# Design review of a minibinder against a Nannocystis ester cyclase

The binder covered a surface of the Nannocystis ester cyclase made up of a helix near the C terminus, the strand leading into it and several neighboring loops. Leucines and phenylalanines made much of this surface hydrophobic, while arginines added positive charge. All structures and binding outcomes here are computed estimates that have not been tested experimentally.

Target sequence: MLRFYEEALNAGREEAFTELLAPDVAYFNPATGTARGPEGVLAAIRGLRAAFPDLRYTVEELIAEGDRVAARFTLRGTHRGPFRGRAATGRTVEIGGSTHYRVAGGKLTEVRVFADFLGLLRQIGVEL

Starting binder, 64 residues: SPPTESDLRKLIKRVAEKAEKKGDIVAGNKVVWAFFKMAESGGDPKVIQELYDLVKRVEEELDQ

The two are predicted to dock like this:
């Protein structure tokens, strides 16, 4: 599990996505939209890193039971590229969240993100 | 009459404020998702109606 955070999310190693994600992985993230398969997840993560090139997850707590894993994290970055059609603001963001995973055959089959995305939008100056 | 995109924007703003006040991350995520989907809808009335219904359900849960 920590390999996904260290190699895929923080380091941006693209081969880690196919190594760690099941072919049928389901990805749910309000900030990027839903995706399926390792290529879809990689595209979603590329979009986030384009908007926040210094994006970094710090894992605060990791709990696992059976085929389920929950990671609580702090996400930090600087808004330096377009994000969902909105021009870069140069503002920094810091939000807390958790991602819930299912595992089968040593690979992730479900990734479901819950984070303070309203707070993120407020921090970059988006008015709803 | 069916909701307009303007009606949906007003509803999204109201419900986002409620979710923030309560610290309800799940409700907030649903509102963020609806906000982005509204922007992608191209004004499609069917999509606007579906999003409006979704956000109204979020509001009802928050008001309980």
């Amino acid at each position: 599990m920590l390999r996904f955070y260290e190699e895929a999310l923080n380091a941006g190693r693209e081969e880690a996505f196919t190594e760690l994600l099941a072919p049928d992985v389901a990805y749910f993230n309000p900030a990027t939209g839903t995706a399926r398969g390792p290529e879809g997840v990689l595209a979603a993560i590329r979009g986030l890193r384009a908007a926040f090139p210094d994006l970094r997850y710090t894992v605060e707590e990791l709990i696992a039971e059976g085929d389920r894993v929950a990671a609580r994290f702090t996400l930090r970055g600087t808004h330096r590229g377009p994000f969902r059609g909105r021009a870069a603001t140069g503002r920094t963001v810091e939000i807390g969240g958790s991602t819930h995973y299912r595992v089968a055959g040593g690979k992730l089959t479900e990734v479901r993100v819950f984070a303070d995305f309203l707070g993120l939008l407020r921090q970059i100056g988006v008015e709803l | 009459s069916p909701p307009t995109e303007s009606d949906l924007r007003k509803l999204i703003k109201r419900v986002a404020e409620k979710a923030e006040k309560k610290g309800d991350i799940v409700a907030g995520n649903k509102v963020v998702w609806a906000f982005f989907k509204m922007a992608e809808s191209g004004g499609d009335p069917k999509v606007i109606q579906e999003l409006y219904d979704l956000v109204k359900r979020v509001e009802e849960e928050l008001d309980q």

The binder's second helix supplied most of the starting interface. Its V32 lay against target P30, F117, L118 and L121, with I25, V26 and N29 making contacts earlier in the helix and W33, F35, F36 and E40 further along. From the first helix, K13 reached target L128, A16 met target L118, and E20 paired with target R122. Each trial mutated the working design, meaning the best design so far, and was compared with it.

## Trial 1: F35D

F35D made the binder inferior to the starting design in predicted binding. In the second helix, F35 had rested against target R86, V126 and L128. Aspartate kept only L128 and formed a salt bridge with target R84, which lost its bridge to binder E40. Despite some new contacts elsewhere, binder V32 and F36 lost target L121 and F83, respectively, suggesting that a charge here disrupted hydrophobic packing.

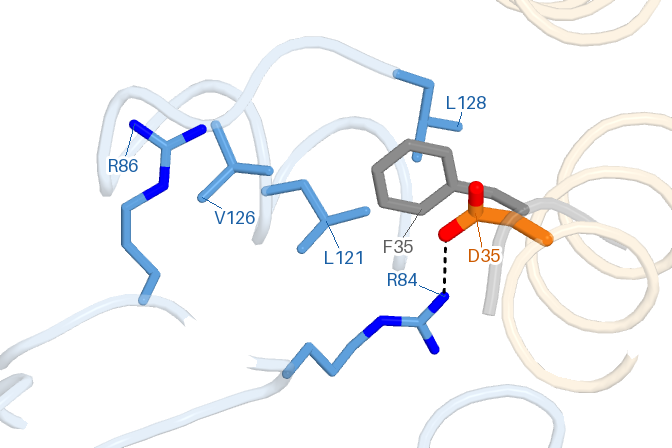
F35D, with the old side chain in gray, the new one in orange and target R84, R86, L121, V126 and L128 in blue. The close-ups each come from a single predicted structure, whose polar contacts are dashed; some don't hold up in repeat predictions, and the text doesn't count them.

## Trial 2: F36I

The F36I variant underperformed the working design in modeled binding. The second-helix phenylalanine had spanned target F83, R84 and L121, whereas isoleucine reached only R84, and binder I25 also lost target A115. The shorter, branched side chain probably could not cover the same hydrophobic surface.

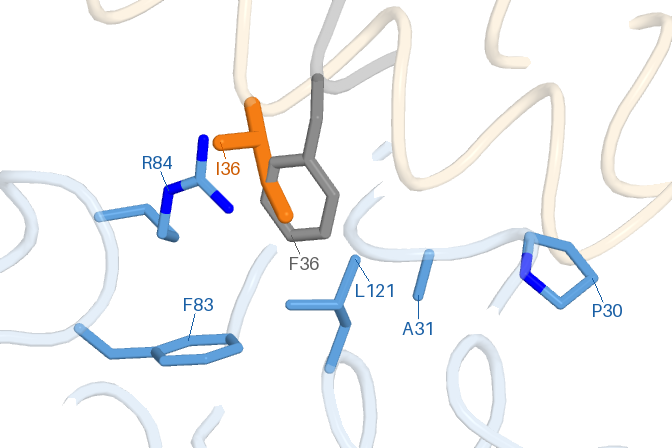
F36I beside target F83, R84 and L121.

## Trial 3: V32W

The V32W variant was predicted to bind far less strongly than the working design. Valine had sat among target P30, F117, L118 and L121, and with tryptophan the binder could not be placed reliably. The large indole probably did not fit this central site.

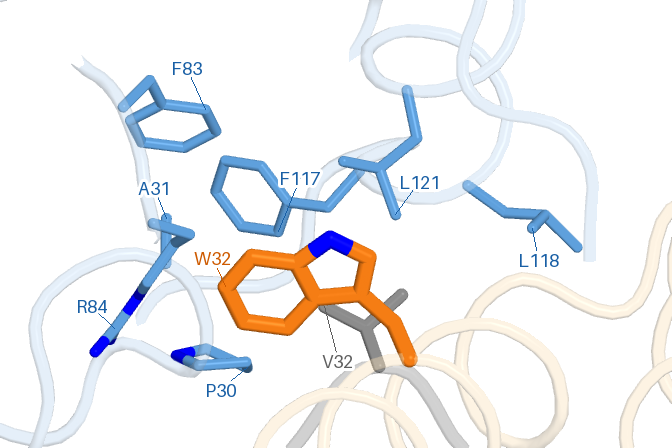
V32W among target P30, F117, L118 and L121.

## Trial 4: A39D

With A39D, predicted affinity increased. Alanine on the second helix had made no lasting target contact, while aspartate formed a salt bridge with target R86. The new charge pair apparently outweighed the loss of contact between binder V32 and target P30. A39D entered the working design.

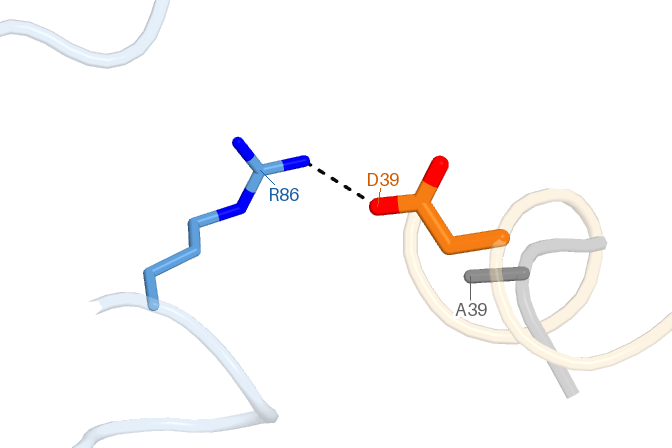
A39D and target R86.

## Trial 5: F35L/V55L

F35L/V55L was a predicted gain for binding. Where F35 had packed against target R86, V126 and L128, leucine only grazed these residues and L121. Binder position 55, in the third helix, had no consistent target contact before or after, and binder I25 lost target A115. The contacts did not explain the gain, and neither mutation was tested alone. Both were carried forward.

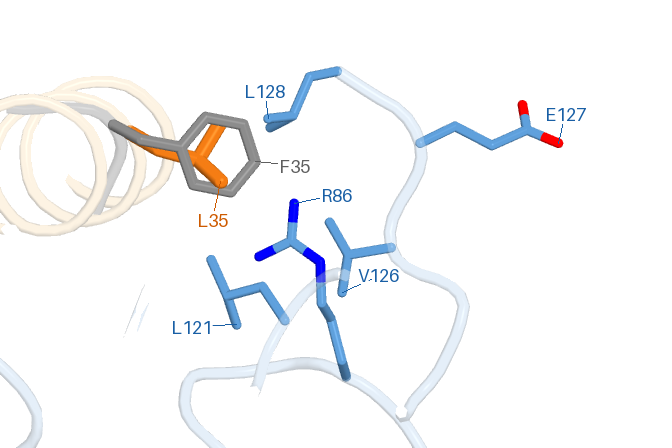
F35L near target R86, L121, V126 and L128.

## Trial 6: D39G

In computed binding, D39G left the binder inferior to the working design. Glycine removed the salt bridge to target R86 and offered nothing in its place, supporting the value of that charge pair. Its flexibility may also have weakened the second helix.

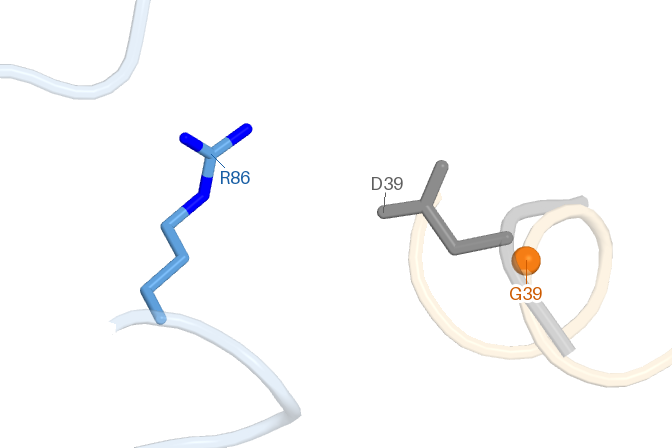
D39G and target R86.

## Trial 7: W33V

The W33V variant's predicted binding outperformed that of the working design. Although W33 had touched target P30 at the start, it no longer held a stable contact by this stage. Valine restored the packing, perhaps because a compact hydrophobic group on the second helix settled more easily against the proline ring. W33V was kept.

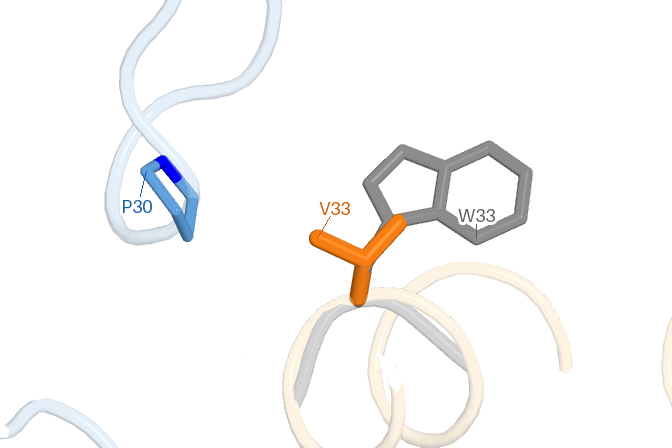
W33V beside target P30.

## Trial 8: V31A/D44N

The V31A/D44N variant was expected to bind about as strongly as the working design. Alanine gave up the faint contact between second-helix V31 and target L118, while binder A16 gained target L128. Position 44, in a binder loop, engaged the target in neither form. The V31 contact appeared dispensable, but the pair was not adopted.

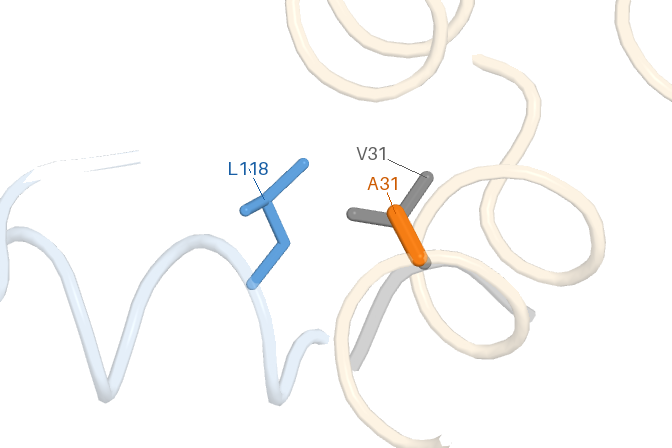
V31A near target L118.

## Trial 9: V31N

With V31N, predicted affinity decreased sharply. Asparagine brushed target L118 much as valine had, but the binder shifted on the target. Since alanine had been tolerated in the previous pair, the trouble may have been a polar amide disturbing the binder's own packing.

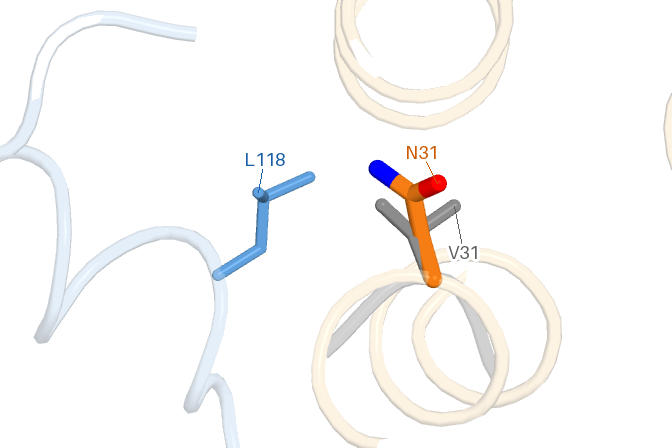
V31N near target L118.

## Trial 10: E20D/E40Y

E20D/E40Y was a large loss for modeled binding. In the first helix, the shorter aspartate kept the salt bridge to target R122 but no longer reached target L118. In the second, tyrosine gave up the bridge to target R84 and found no regular partner. Either loss could have contributed.

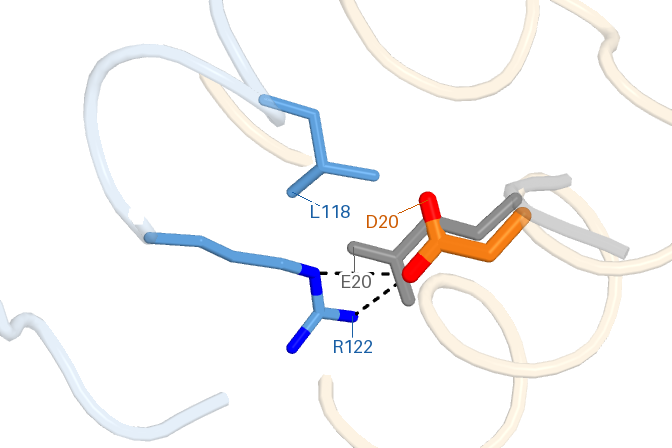
E20D with target L118 and R122.

## Trial 11: K13M/E20F

K13M/E20F was predicted to make the binder inferior to the working design. Both mutations lay in the first helix. Methionine lost the contact with target L128, and phenylalanine leaned on target R122 without glutamate's salt bridge or its contact with target L118. Binder A16 picked up target L128 and binder E17 bridged to R122, apparently without fully compensating.

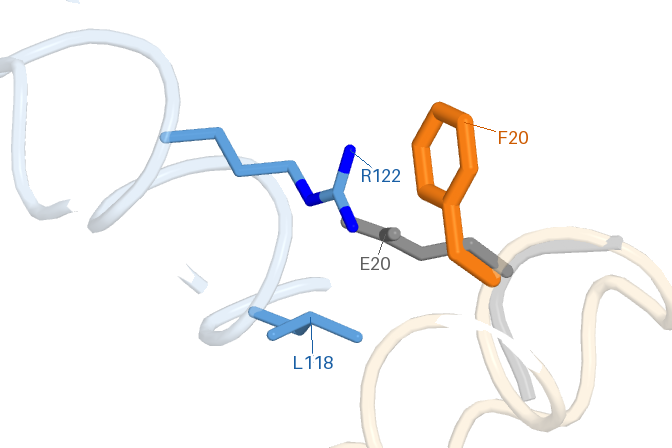
E20F with target L118 and R122.

## Trial 12: I25W/V31F

The I25W/V31F variant underperformed the working design by a wide margin in predicted binding. Early in the second helix, I25 had lain against target A115 and D116, while V31 had skimmed target L118. With both enlarged, no dependable binding arrangement emerged. Crowding was a plausible cause, though it could not be assigned to either ring.

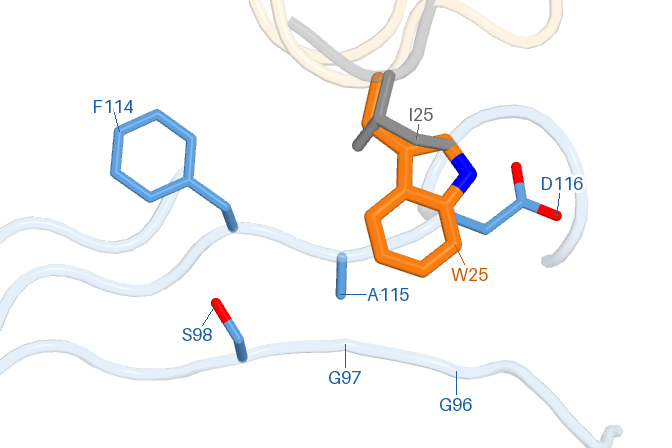
I25W near target F114, A115 and D116.

## Trial 13: L35Y/D39A

The L35Y/D39A variant was computed to bind less strongly than the working design. Tyrosine replaced leucine's light contacts with packing on target V126 and L128 and a hydrogen bond to target R86, while alanine removed the salt bridge to that arginine. Given the D39G result, the missing bridge may have explained the decline, leaving tyrosine's own effect unresolved.

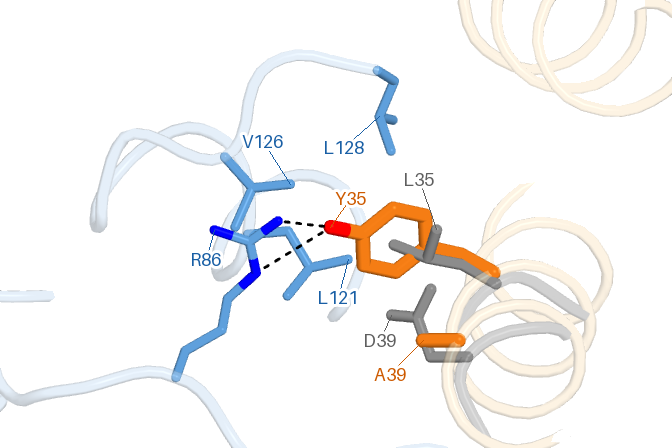
L35Y/D39A with target R86, L121, V126 and L128.

## Trial 14: G28I

The G28I variant's modeled affinity fell steeply. Glycine in the second helix had scarcely met target L118. Isoleucine packed against it, but binder A16 lost that same leucine and binder I25 lost target D116. The added bulk probably held the neighboring binder residues away from the surface.

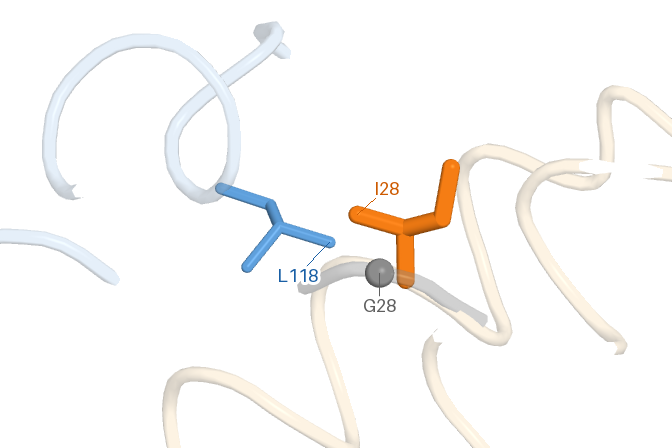
G28I beside target L118.

## Trial 15: N29Q

N29Q was a loss for predicted binding. Second-helix N29 had touched target P30 and hydrogen-bonded to the backbone of target A115. Glutamine kept both interactions and added target F114 and F117, but binder V26 lost F114. The longer side chain may have displaced its neighbor, although the contacts alone did not clearly explain the result.

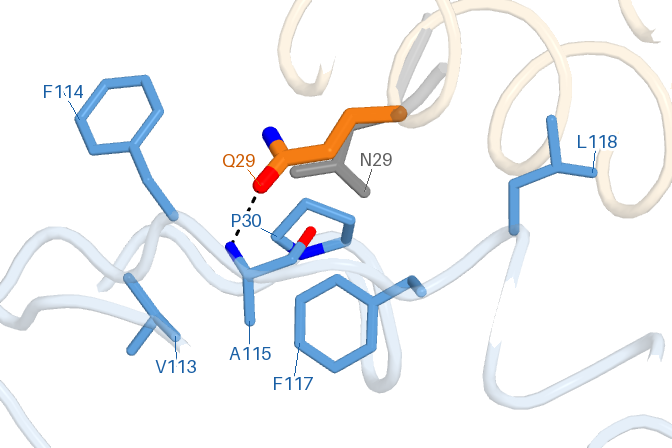
N29Q among target P30, F114, A115 and F117.

## Trial 16: E20D/N29W

In predicted binding, E20D/N29W made the binder far inferior to the working design. E20 had engaged target L118 and R122, and N29 target P30 and A115, but the variant's placement was too uncertain to assign contacts. Tryptophan may have overfilled the asparagine site, although E20D had also been part of an earlier large loss.

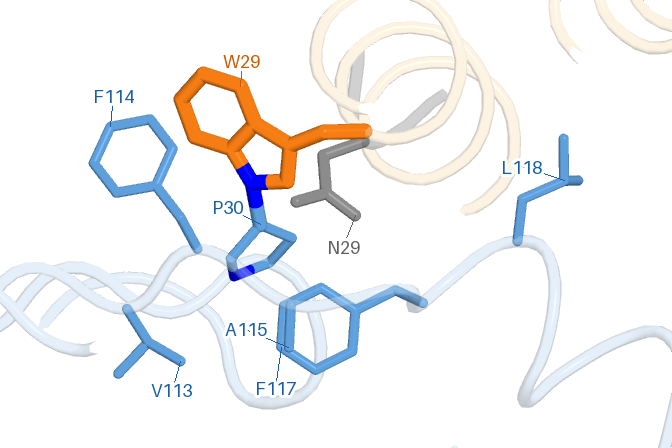
N29W among target P30, F114, A115 and F117.

## Trial 17: G28K/E40F

The G28K/E40F variant's computed binding fell short of the working design's. Unlike glycine, lysine packed against target L118 and formed a salt bridge with target D116, and binder I25 gained target F114. Further along the second helix, phenylalanine rested on target R84 in place of glutamate's salt bridge. The lost charge pair, bulk at position 28 or both may have outweighed the new contacts.

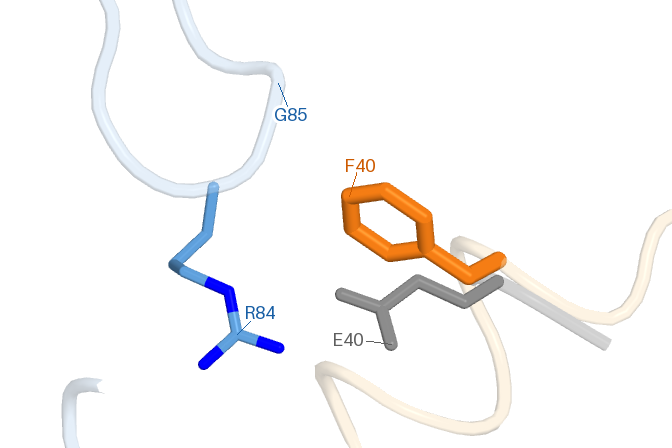
E40F beside target R84 and G85.

## The final design and what the target wants

The best design was the working design from trial 7, carrying W33V/F35L/A39D/V55L. It was predicted to bind far better than the start, with a confidently modeled interface.

Final binder: SPPTESDLRKLIKRVAEKAEKKGDIVAGNKVVVALFKMDESGGDPKVIQELYDLLKRVEEELDQ

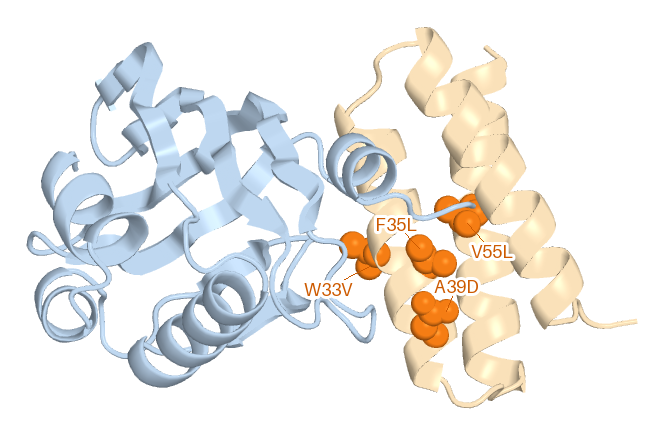
The final complex, with the target in pale blue, the binder in pale orange and the side chains of W33V/F35L/A39D/V55L as orange spheres.

The predictions favored a closely fitted hydrophobic center on the binder's second helix: compact V32 against target F117, L118 and L121, aromatic F36 against target F83 and L121, and small V33 against target P30. Binder N29 supplied a hydrogen bond to the target backbone and was preferred to glutamine, while binder I25 and V26 covered target F114 to D116. Leucine at binder position 35 was favored together with L55, their separate effects unknown.

Around that center, the predictions favored acidic side chains facing the target's arginines, with binder D39 on R86, E40 on R84 and E20 on R122. The evidence was clearest for D39, since the glutamates were changed only in double mutants. They disfavored bulk at binder positions 28 and 32, asparagine at 31 and aspartate at 35, and, less certainly, large aromatic rings at 25, 29 and 31.